# A nanobody against a bacterial winged helix-turn-helix protein

The starting design was a nanobody of 112 residues, seated on a patch of loops and helices in a bacterial winged helix-turn-helix domain-containing protein. All structures and binding effects described here were computed, and none was measured.

Target sequence: MPNLVFTPVPHGTVYDAKILSFCYYQAHKVSEIAEYLGVSDSTYFRKQVLENLAENQYLERSKVLRAVYYKTNPKMVRIQ

Starting nanobody: EVQLVESGGGLVQAGGSLRLSCVASGINIEDNVMAWYRQPPGNERDWVATIFETTINYADSVKGRFTVSRDNAKNTLYLQMNSLEPEDTATYYCWDFQNDIWGQGTLVTVSS

Backbone model:
Amino acid sequence: MPNLVFTPVPHGTVYDAKILSFCYYQAHKVSEIAEYLGVSDSTYFRKQVLENLAENQYLERSKVLRAVYYKTNPKMVRIQ
Amino acid sequence: EVQLVESGGGLVQAGGSLRLSCVASGINIEDNVMAWYRQPPGNERDWVATIFETTINYADSVKGRFTVSRDNAKNTLYLQMNSLEPEDTATYYCWDFQNDIWGQGTLVTVSS
Repeated sequence: MPNLVFTPVPHGTVYDAKILSFCYYQAHKVSEIAEYLGVSDSTYFRKQVLENLAENQYLERSKVLRAVYYKTNPKMVRIQ
Repeated sequence: EVQLVESGGGLVQAGGSLRLSCVASGINIEDNVMAWYRQPPGNERDWVATIFETTINYADSVKGRFTVSRDNAKNTLYLQMNSLEPEDTATYYCWDFQNDIWGQGTLVTVSS
């Protein structure tokens, strides 16, 4: 997992840095991200953490078949 | 070679307004993550705002008073500062995030 530099996330959480590092090289489903962090796949997690990162363009959201995936936007981060 | 040149700073009374400019060369500002930072006297640089494409994010201390915009034809980033307060006194810097390049800064002094 790379150490990343990024600008402050509005309404950010303690999970932001780990999510961005985890999703940097490969897109992940919401369930995989939640499992990696050891948190519940809740409405709060999806809306206030993942959607917040995607709305501010730190994550790119995609849909493959019926699953939502997130990948770190390489323009919004630098490897330290 | 990337260069960023800030201008528009000066002395203004509390409640006043200023517009800062950051003229870029060596990049197209519309393609990059660009930011404004400020350094109050004797303090570290503080984040003010970030712009990437249509997404603009502000520090809570300036939200509603400051507005970032850009003119892509002039390759220029702007910071419109309204309702200025003495605590806004700082040297303001433009930053190209991708290249980690800073301008030289422009001093804003807000008197009470």

Residues are numbered sequentially along each chain, without an antibody numbering scheme. In the binder's CDR3, F97 lay across target V5, F6, M76, V77 and R78, while Q98 and D100 made polar contacts nearby. In CDR2, F52, T55 and N57 gathered around target N56 and Q57. V33 in CDR1 rested on target M76, and framework W47 on target P8.

## Step 1: N to G at position 57

Binder N57 lay against target P10 and hydrogen-bonded to target N56. With glycine there, predicted affinity rose, and the swap was kept. G57 only grazed the proline, but target T7 gained a hydrogen bond from binder T50 and packing from binder W95. Removing the side chain may have let the nanobody settle closer to that threonine.

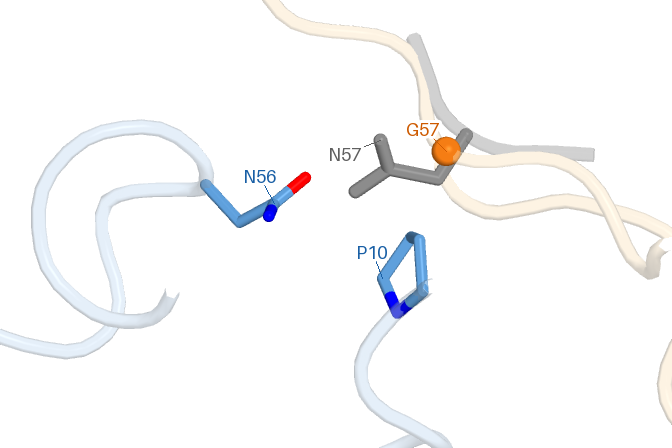
N to G at position 57 beside target P10 and N56, with the old side chain gray, the new residue orange and the target's residues blue. Dashes in these pictures mark polar contacts in a single prediction; only those that persist from model to model count as bonds in the text.

## Step 2: D to L at position 100

Binder D100 leaned on target R78 and formed a salt bridge with it. The leucine variant ranked far lower. L100 hardly reached the arginine, and binder W95 left target T7. A new backbone hydrogen bond between binder Q98 and target R78 apparently could not replace the charge pair.

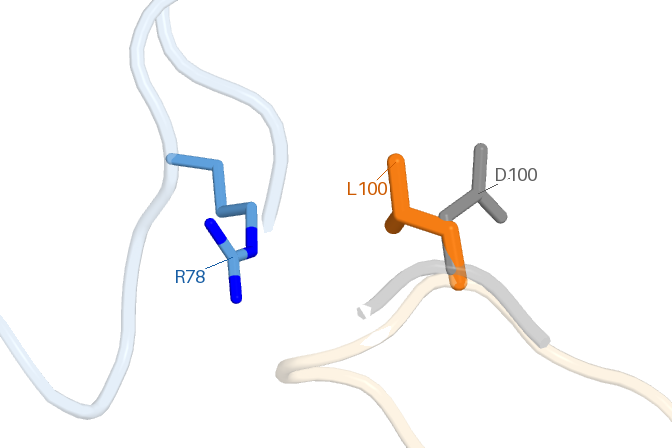
D to L at position 100, with target R78.

## Step 3: F to S at position 52, T to P at position 55

Binder F52 covered target Q57, K75 and M76, and binder T55 met target N56 and Q57; both hydrogen-bonded to the glutamine. Predicted affinity fell steeply. The replacements made only glancing contacts, although binder V33 and I56 found new packing. Losing the ring, losing the hydrogen bonds and constraining the loop with proline could each have contributed.

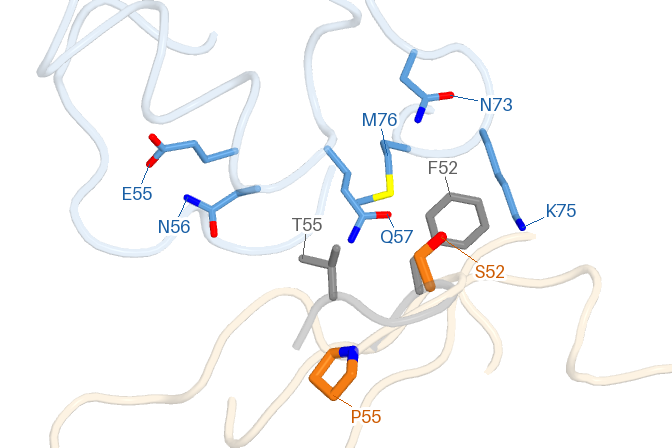
F to S at position 52 and T to P at position 55, near target N56, Q57, K75 and M76.

## Step 4: V to I at position 33, F to A at position 52

Binder V33 and F52 shared target M76, with the ring also reaching target Q57 and K75. This pair of swaps was far inferior by the score. The variant could not be placed reliably, so its contacts offered no explanation.

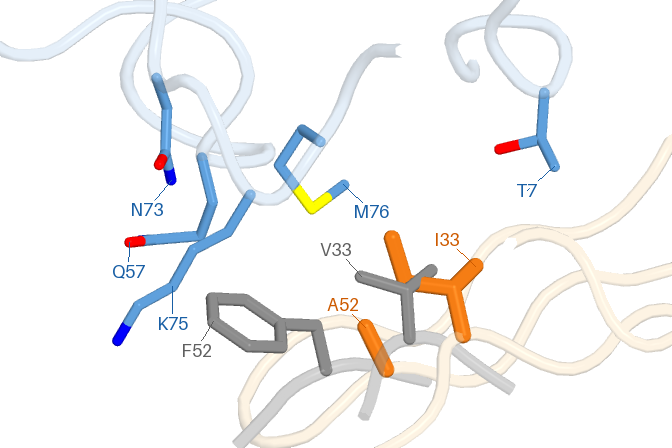
V to I at position 33 and F to A at position 52, with target Q57, K75 and M76.

## Step 5: V to P at position 33, T to S at position 55

Binder V33 touched target M76, while binder T55 spanned target N56 and Q57. The variant ranked well below the best design so far. P33 still met the methionine, but S55 retained only packing against the glutamine. Binder T50 and W95 lost their packing with target T7 as target K75 gained contacts, suggesting an unfavorable shift that either swap might have caused.

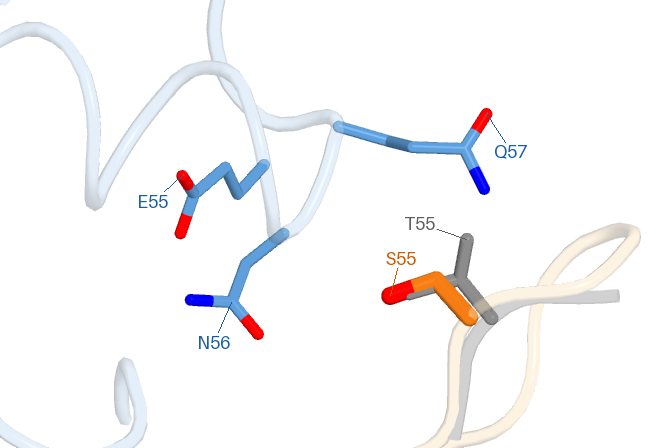
T to S at position 55, with target E55, N56 and Q57.

## Step 6: F to Y at position 52

Binder F52 sat against target Q57, K75 and M76, with a backbone hydrogen bond to the glutamine. Predicted affinity was essentially unchanged, and phenylalanine stayed. Tyrosine reproduced those contacts, so the site seemed to have room for a hydroxyl, though binder D100 lost its packing against target R78.

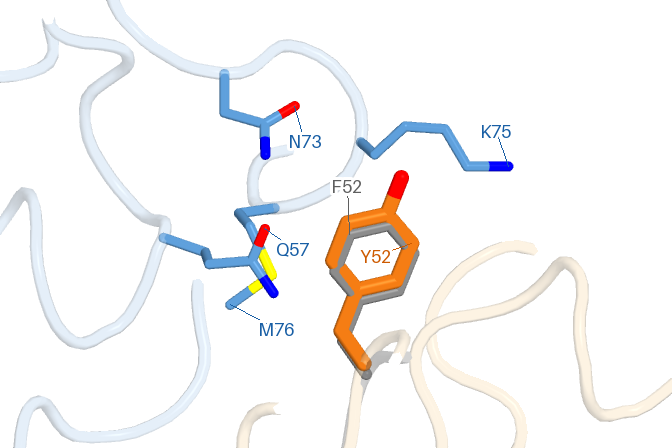
F to Y at position 52, with target Q57, N73, K75 and M76.

## Step 7: F to Y at position 52, Q to N at position 98

The same ring swap came with a shortening of binder Q98, which hydrogen-bonded to the backbone of target K75. This design ranked higher, and both swaps were carried forward. N98 preserved the bond and also nestled against the lysine, which gained contacts with binder D31 and V33. Since tyrosine alone had been neutral, the shorter amide probably made the difference, perhaps by drawing the loops closer.

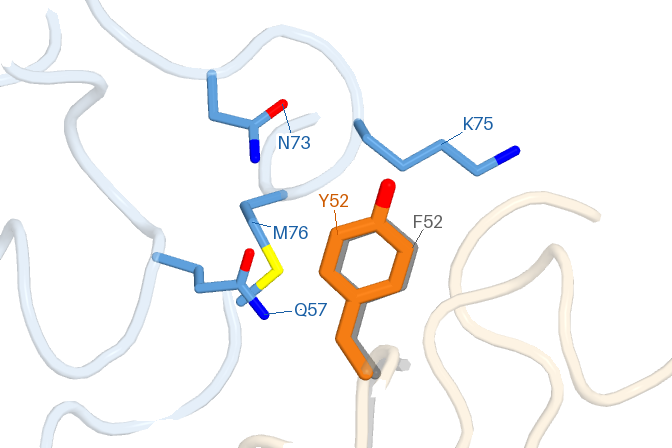
F to Y at position 52, among target Q57, N73, K75 and M76.

## Step 8: F to I at position 97

Binder F97 bridged target V5 and F6 and the target stretch from M76 to R78. Isoleucine was inferior by the score. It kept the backbone hydrogen bond to the arginine but packed only against target T7. Nearby binder aromatics picked up contacts, yet the smaller, branched side chain seemed unable to span the patch.

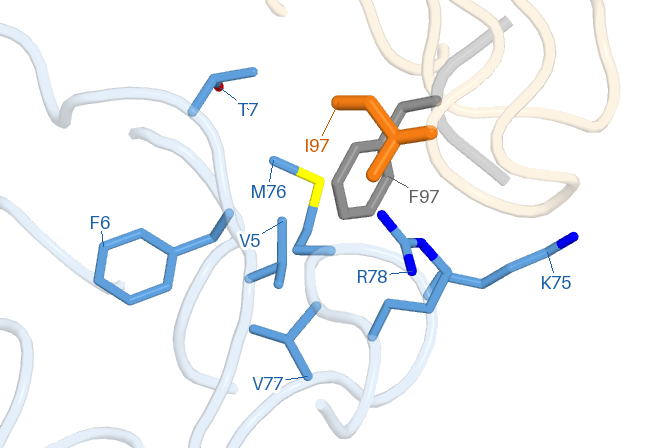
F to I at position 97, with target V5 to T7 and K75 to R78.

## Step 9: I to L at position 29

Binder I29, in CDR1, had no persistent contact with the target. The ranking hardly moved, and the swap was dropped. Leucine made no lasting contact either, as one might expect of a conservative change outside the interface.

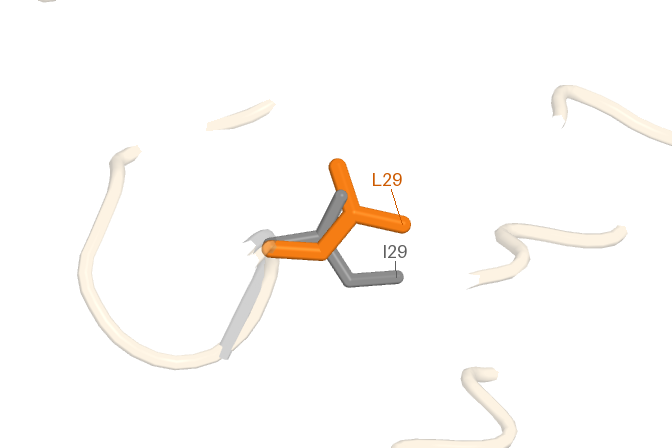
I to L at position 29, with no target residue close enough to draw.

## Step 10: N to T at position 28, W to Y at position 95

Binder N28 had no regular partner on the target, and binder W95 rested on target T7. Predicted affinity rose, making this the best design so far. Y95 hydrogen-bonded to target R78, and binder F97 took up packing against target T7 as binder T50 gave it up. T28 remained out of contact, so tyrosine looked the likelier contributor, but neither swap was tried alone.

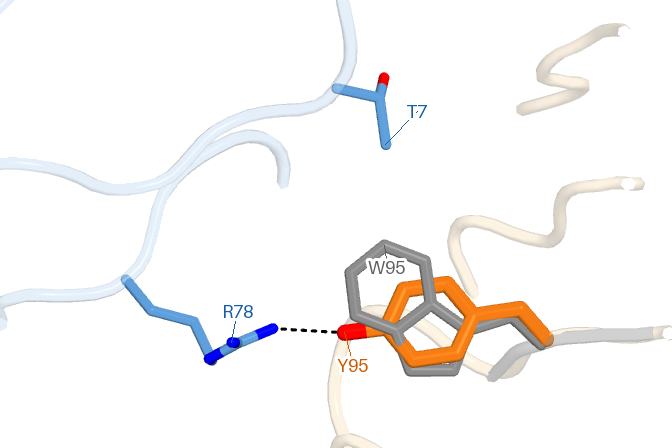
W to Y at position 95, with target T7 and R78.

## Step 11: Y to D at position 52, E to N at position 53

Binder Y52 covered target Q57, K75 and M76, whereas binder E53 just brushed the glutamine. The result ranked far lower. The nanobody adopted a different pose, in which neither new residue held on to the target. As in steps 3 and 4, loss of the ring was a plausible cause, though again a second swap accompanied it.

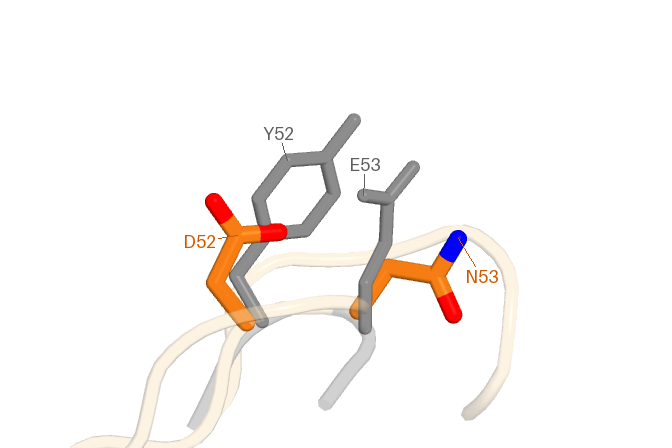
Y to D at position 52 and E to N at position 53, with the old binder laid onto the new pose and no target residue near enough to draw.

## Step 12: T to K at position 50

Binder T50 hydrogen-bonded to target T7. With lysine, predicted affinity fell sharply. K50 reached target Y58 instead, and binder E53 gained a hydrogen bond to target Q57, but binder Y52 lost its backbone bond there and binder W47 left target P10. The long, charged chain probably disturbed a closely fitted region.

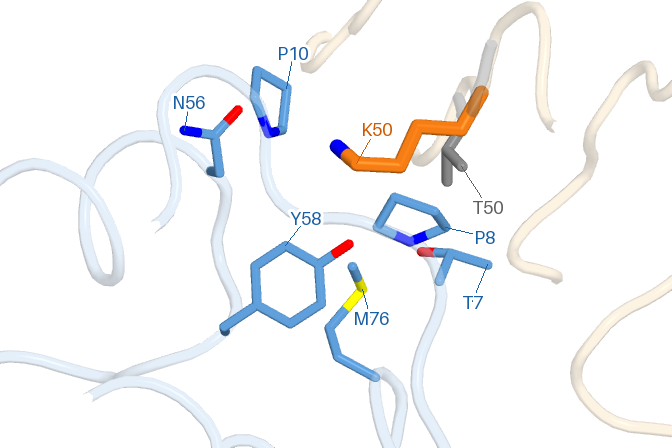
T to K at position 50, with target T7, P10 and Y58 among the surrounding residues.

## Step 13: E to R at position 53, N to E at position 98

Binder E53 skimmed target Q57, and binder N98 held target K75 through packing and a bond to its backbone. The variant was inferior by the score. R53 stayed peripheral, while E98 traded the backbone bond for a salt bridge to the lysine. That may have been a poor exchange, although the charge reversal at position 53 could also have mattered.

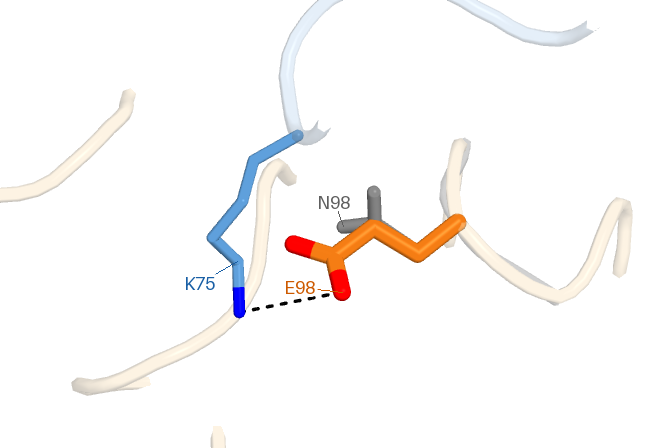
N to E at position 98, with target K75.

## Step 14: Y to W at position 95, N to Q at position 98

Binder Y95 hydrogen-bonded to target R78, and binder N98 sat against target K75. Restoring the original residues gave a design that ranked lower. W95 returned to target T7 without the arginine bond, and Q98 kept its hydrogen bond but lacked the packing. This fitted the readings of steps 7 and 10 without separating the two positions.

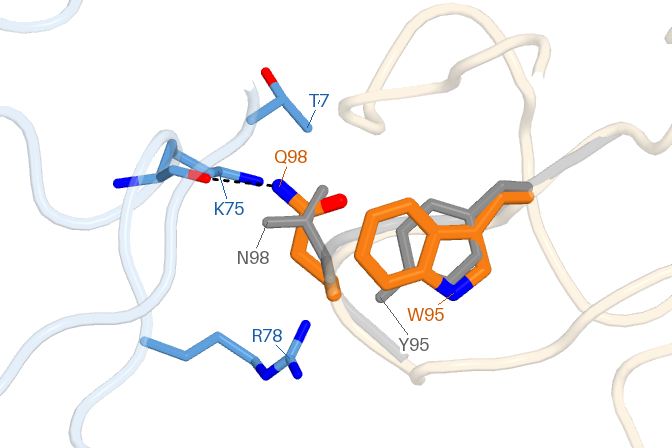
Y to W at position 95 and N to Q at position 98, with target T7, K75 and R78.

## Step 15: F to Y at position 97

Binder F97 now contacted target V5 to T7 and M76 to R78. Adding a hydroxyl made predicted affinity fall a long way. Y97 hydrogen-bonded to the backbone of target V5 and kept most of the packing, but lost target M76. The new bond probably did not repay that loss and the cost of burying a polar group.

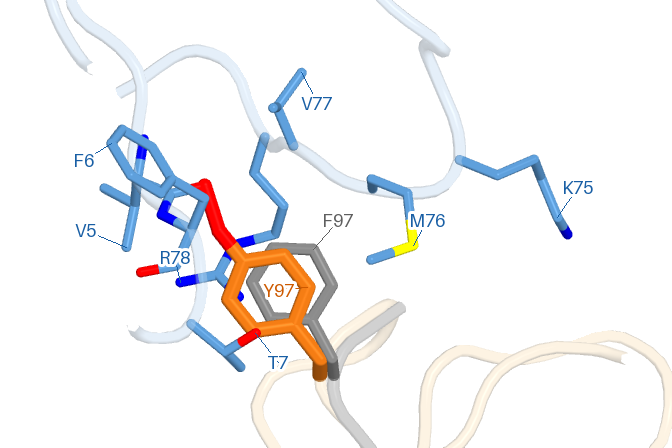
F to Y at position 97, with target V5 to T7 and K75 to R78.

## Step 16: G to N at position 57, N to D at position 98

Binder G57 scarcely met target P10, and binder N98 bonded to the backbone of target K75. The combination was much inferior by the score. N57 pressed against target P10 and N56, binder F97 left target T7, and D98 made only a salt bridge to the lysine. Renewed bulk at position 57 may have hurt, as may the loss of the amide's hydrogen-bond donor at 98.

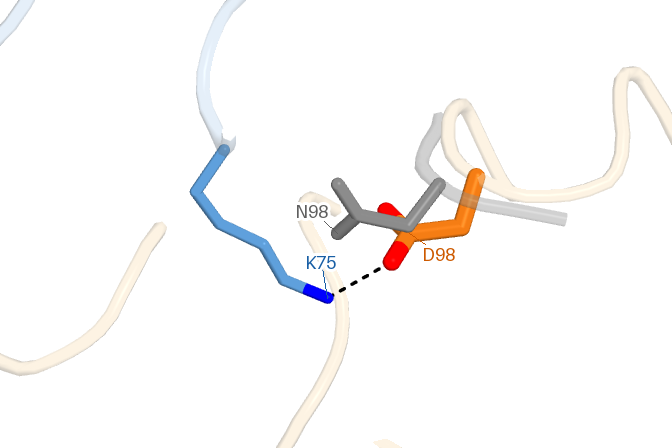
N to D at position 98, with target K75.

## Step 17: V to W at position 33, T to E at position 50

Binder V33 was tucked against target K75 and M76, and binder T50 bonded to target T7. The variant ranked far below the best design so far. No trustworthy pose emerged, so crowding by the larger side chains was only a guess.

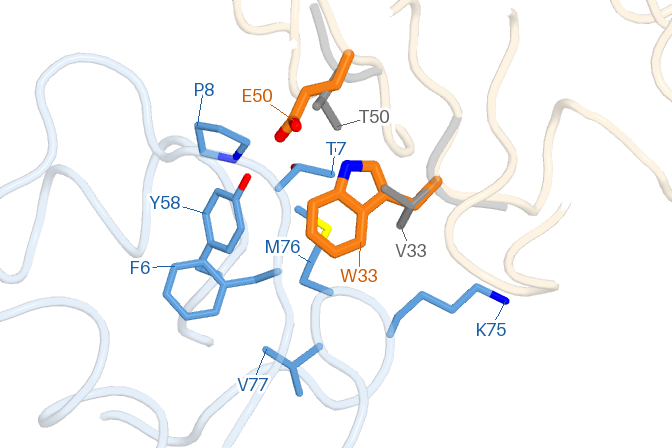
V to W at position 33 and T to E at position 50, laid onto the earlier design's pose near target T7, K75 and M76.

## Step 18: T to S at position 50

Binder T50, the hydrogen-bond partner of target T7, lost just a methyl group. Predicted affinity fell. Serine made only faint contact, while binder V33 slipped off target K75 and binder W47 off target P10. Threonine's branching may have held its hydroxyl in position.

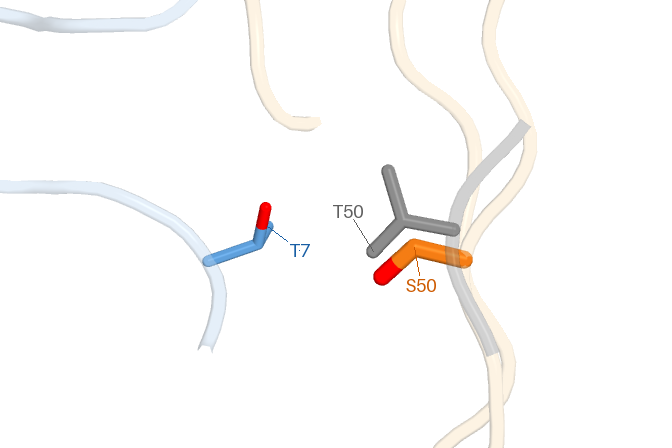
T to S at position 50, with target T7.

## Step 19: T to L at position 55, F to N at position 97

Binder T55 engaged target N56 and Q57, and binder F97 covered the patch around target F6 and V77. This design was far inferior by the score. L55 lost the glutamine, N97 retained only target T7 and the backbone bond to target R78, and packing thinned elsewhere. Both the missing hydroxyl and the missing ring plausibly contributed.

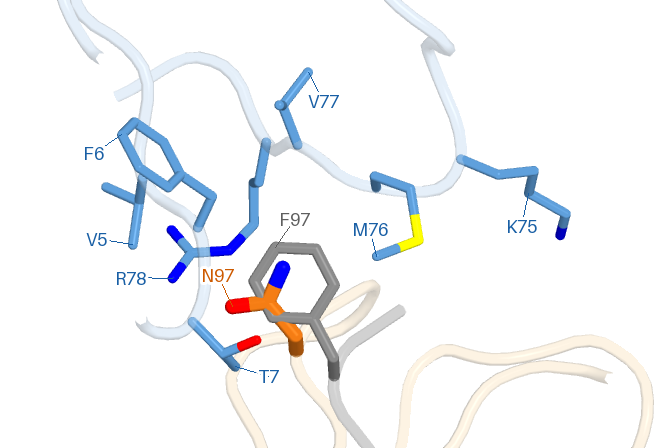
F to N at position 97, with target V5 to T7 and K75 to R78.

## The final design

The best design overall came from step 10 and ranked far higher than the start, with a confidently predicted interface. It carried N to T at position 28, F to Y at 52, N to G at 57, W to Y at 95 and Q to N at 98.

Final sequence: EVQLVESGGGLVQAGGSLRLSCVASGITIEDNVMAWYRQPPGNERDWVATIYETTIGYADSVKGRFTVSRDNAKNTLYLQMNSLEPEDTATYYCYDFNNDIWGQGTLVTVSS

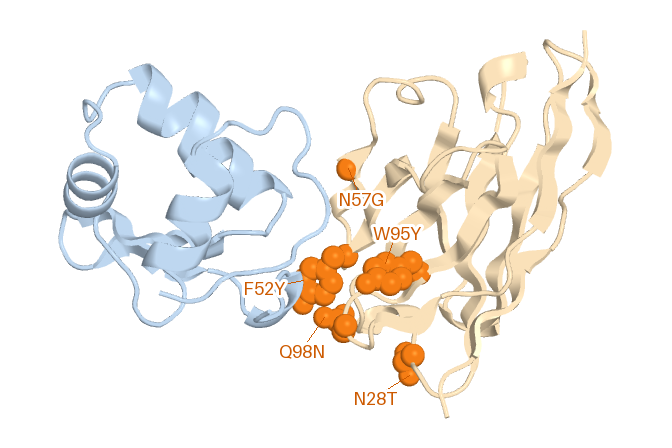
The whole final complex, with the target pale blue, the binder pale orange and the side chains that differ from the start as orange spheres.

## What this target wants from a binder

The predictions favored an interface built on aromatic rings at binder positions 97 and 52. Phenylalanine suited position 97, across the largely nonpolar patch formed by the two ends of the target chain, where even tyrosine fared badly. Position 52 accepted either ring against target Q57, K75 and M76.

Around these, they favored well-placed polar groups: binder T50 for target T7, binder T55 for target Q57, binder N98 for the backbone of target K75, and binder D100 and Y95 for target R78. Glycine was preferred at binder position 57, and valine stayed at 33. The evidence for positions 33, 55 and 95 came only from paired swaps.

The changes to avoid were removing either ring, making position 100 hydrophobic, and lengthening or trimming T50. Designs with an acid at position 98 also ranked lower despite a new salt bridge, though each carried another swap. On this surface, an added polar contact tended to raise predicted affinity only when the main packing and backbone bonds survived.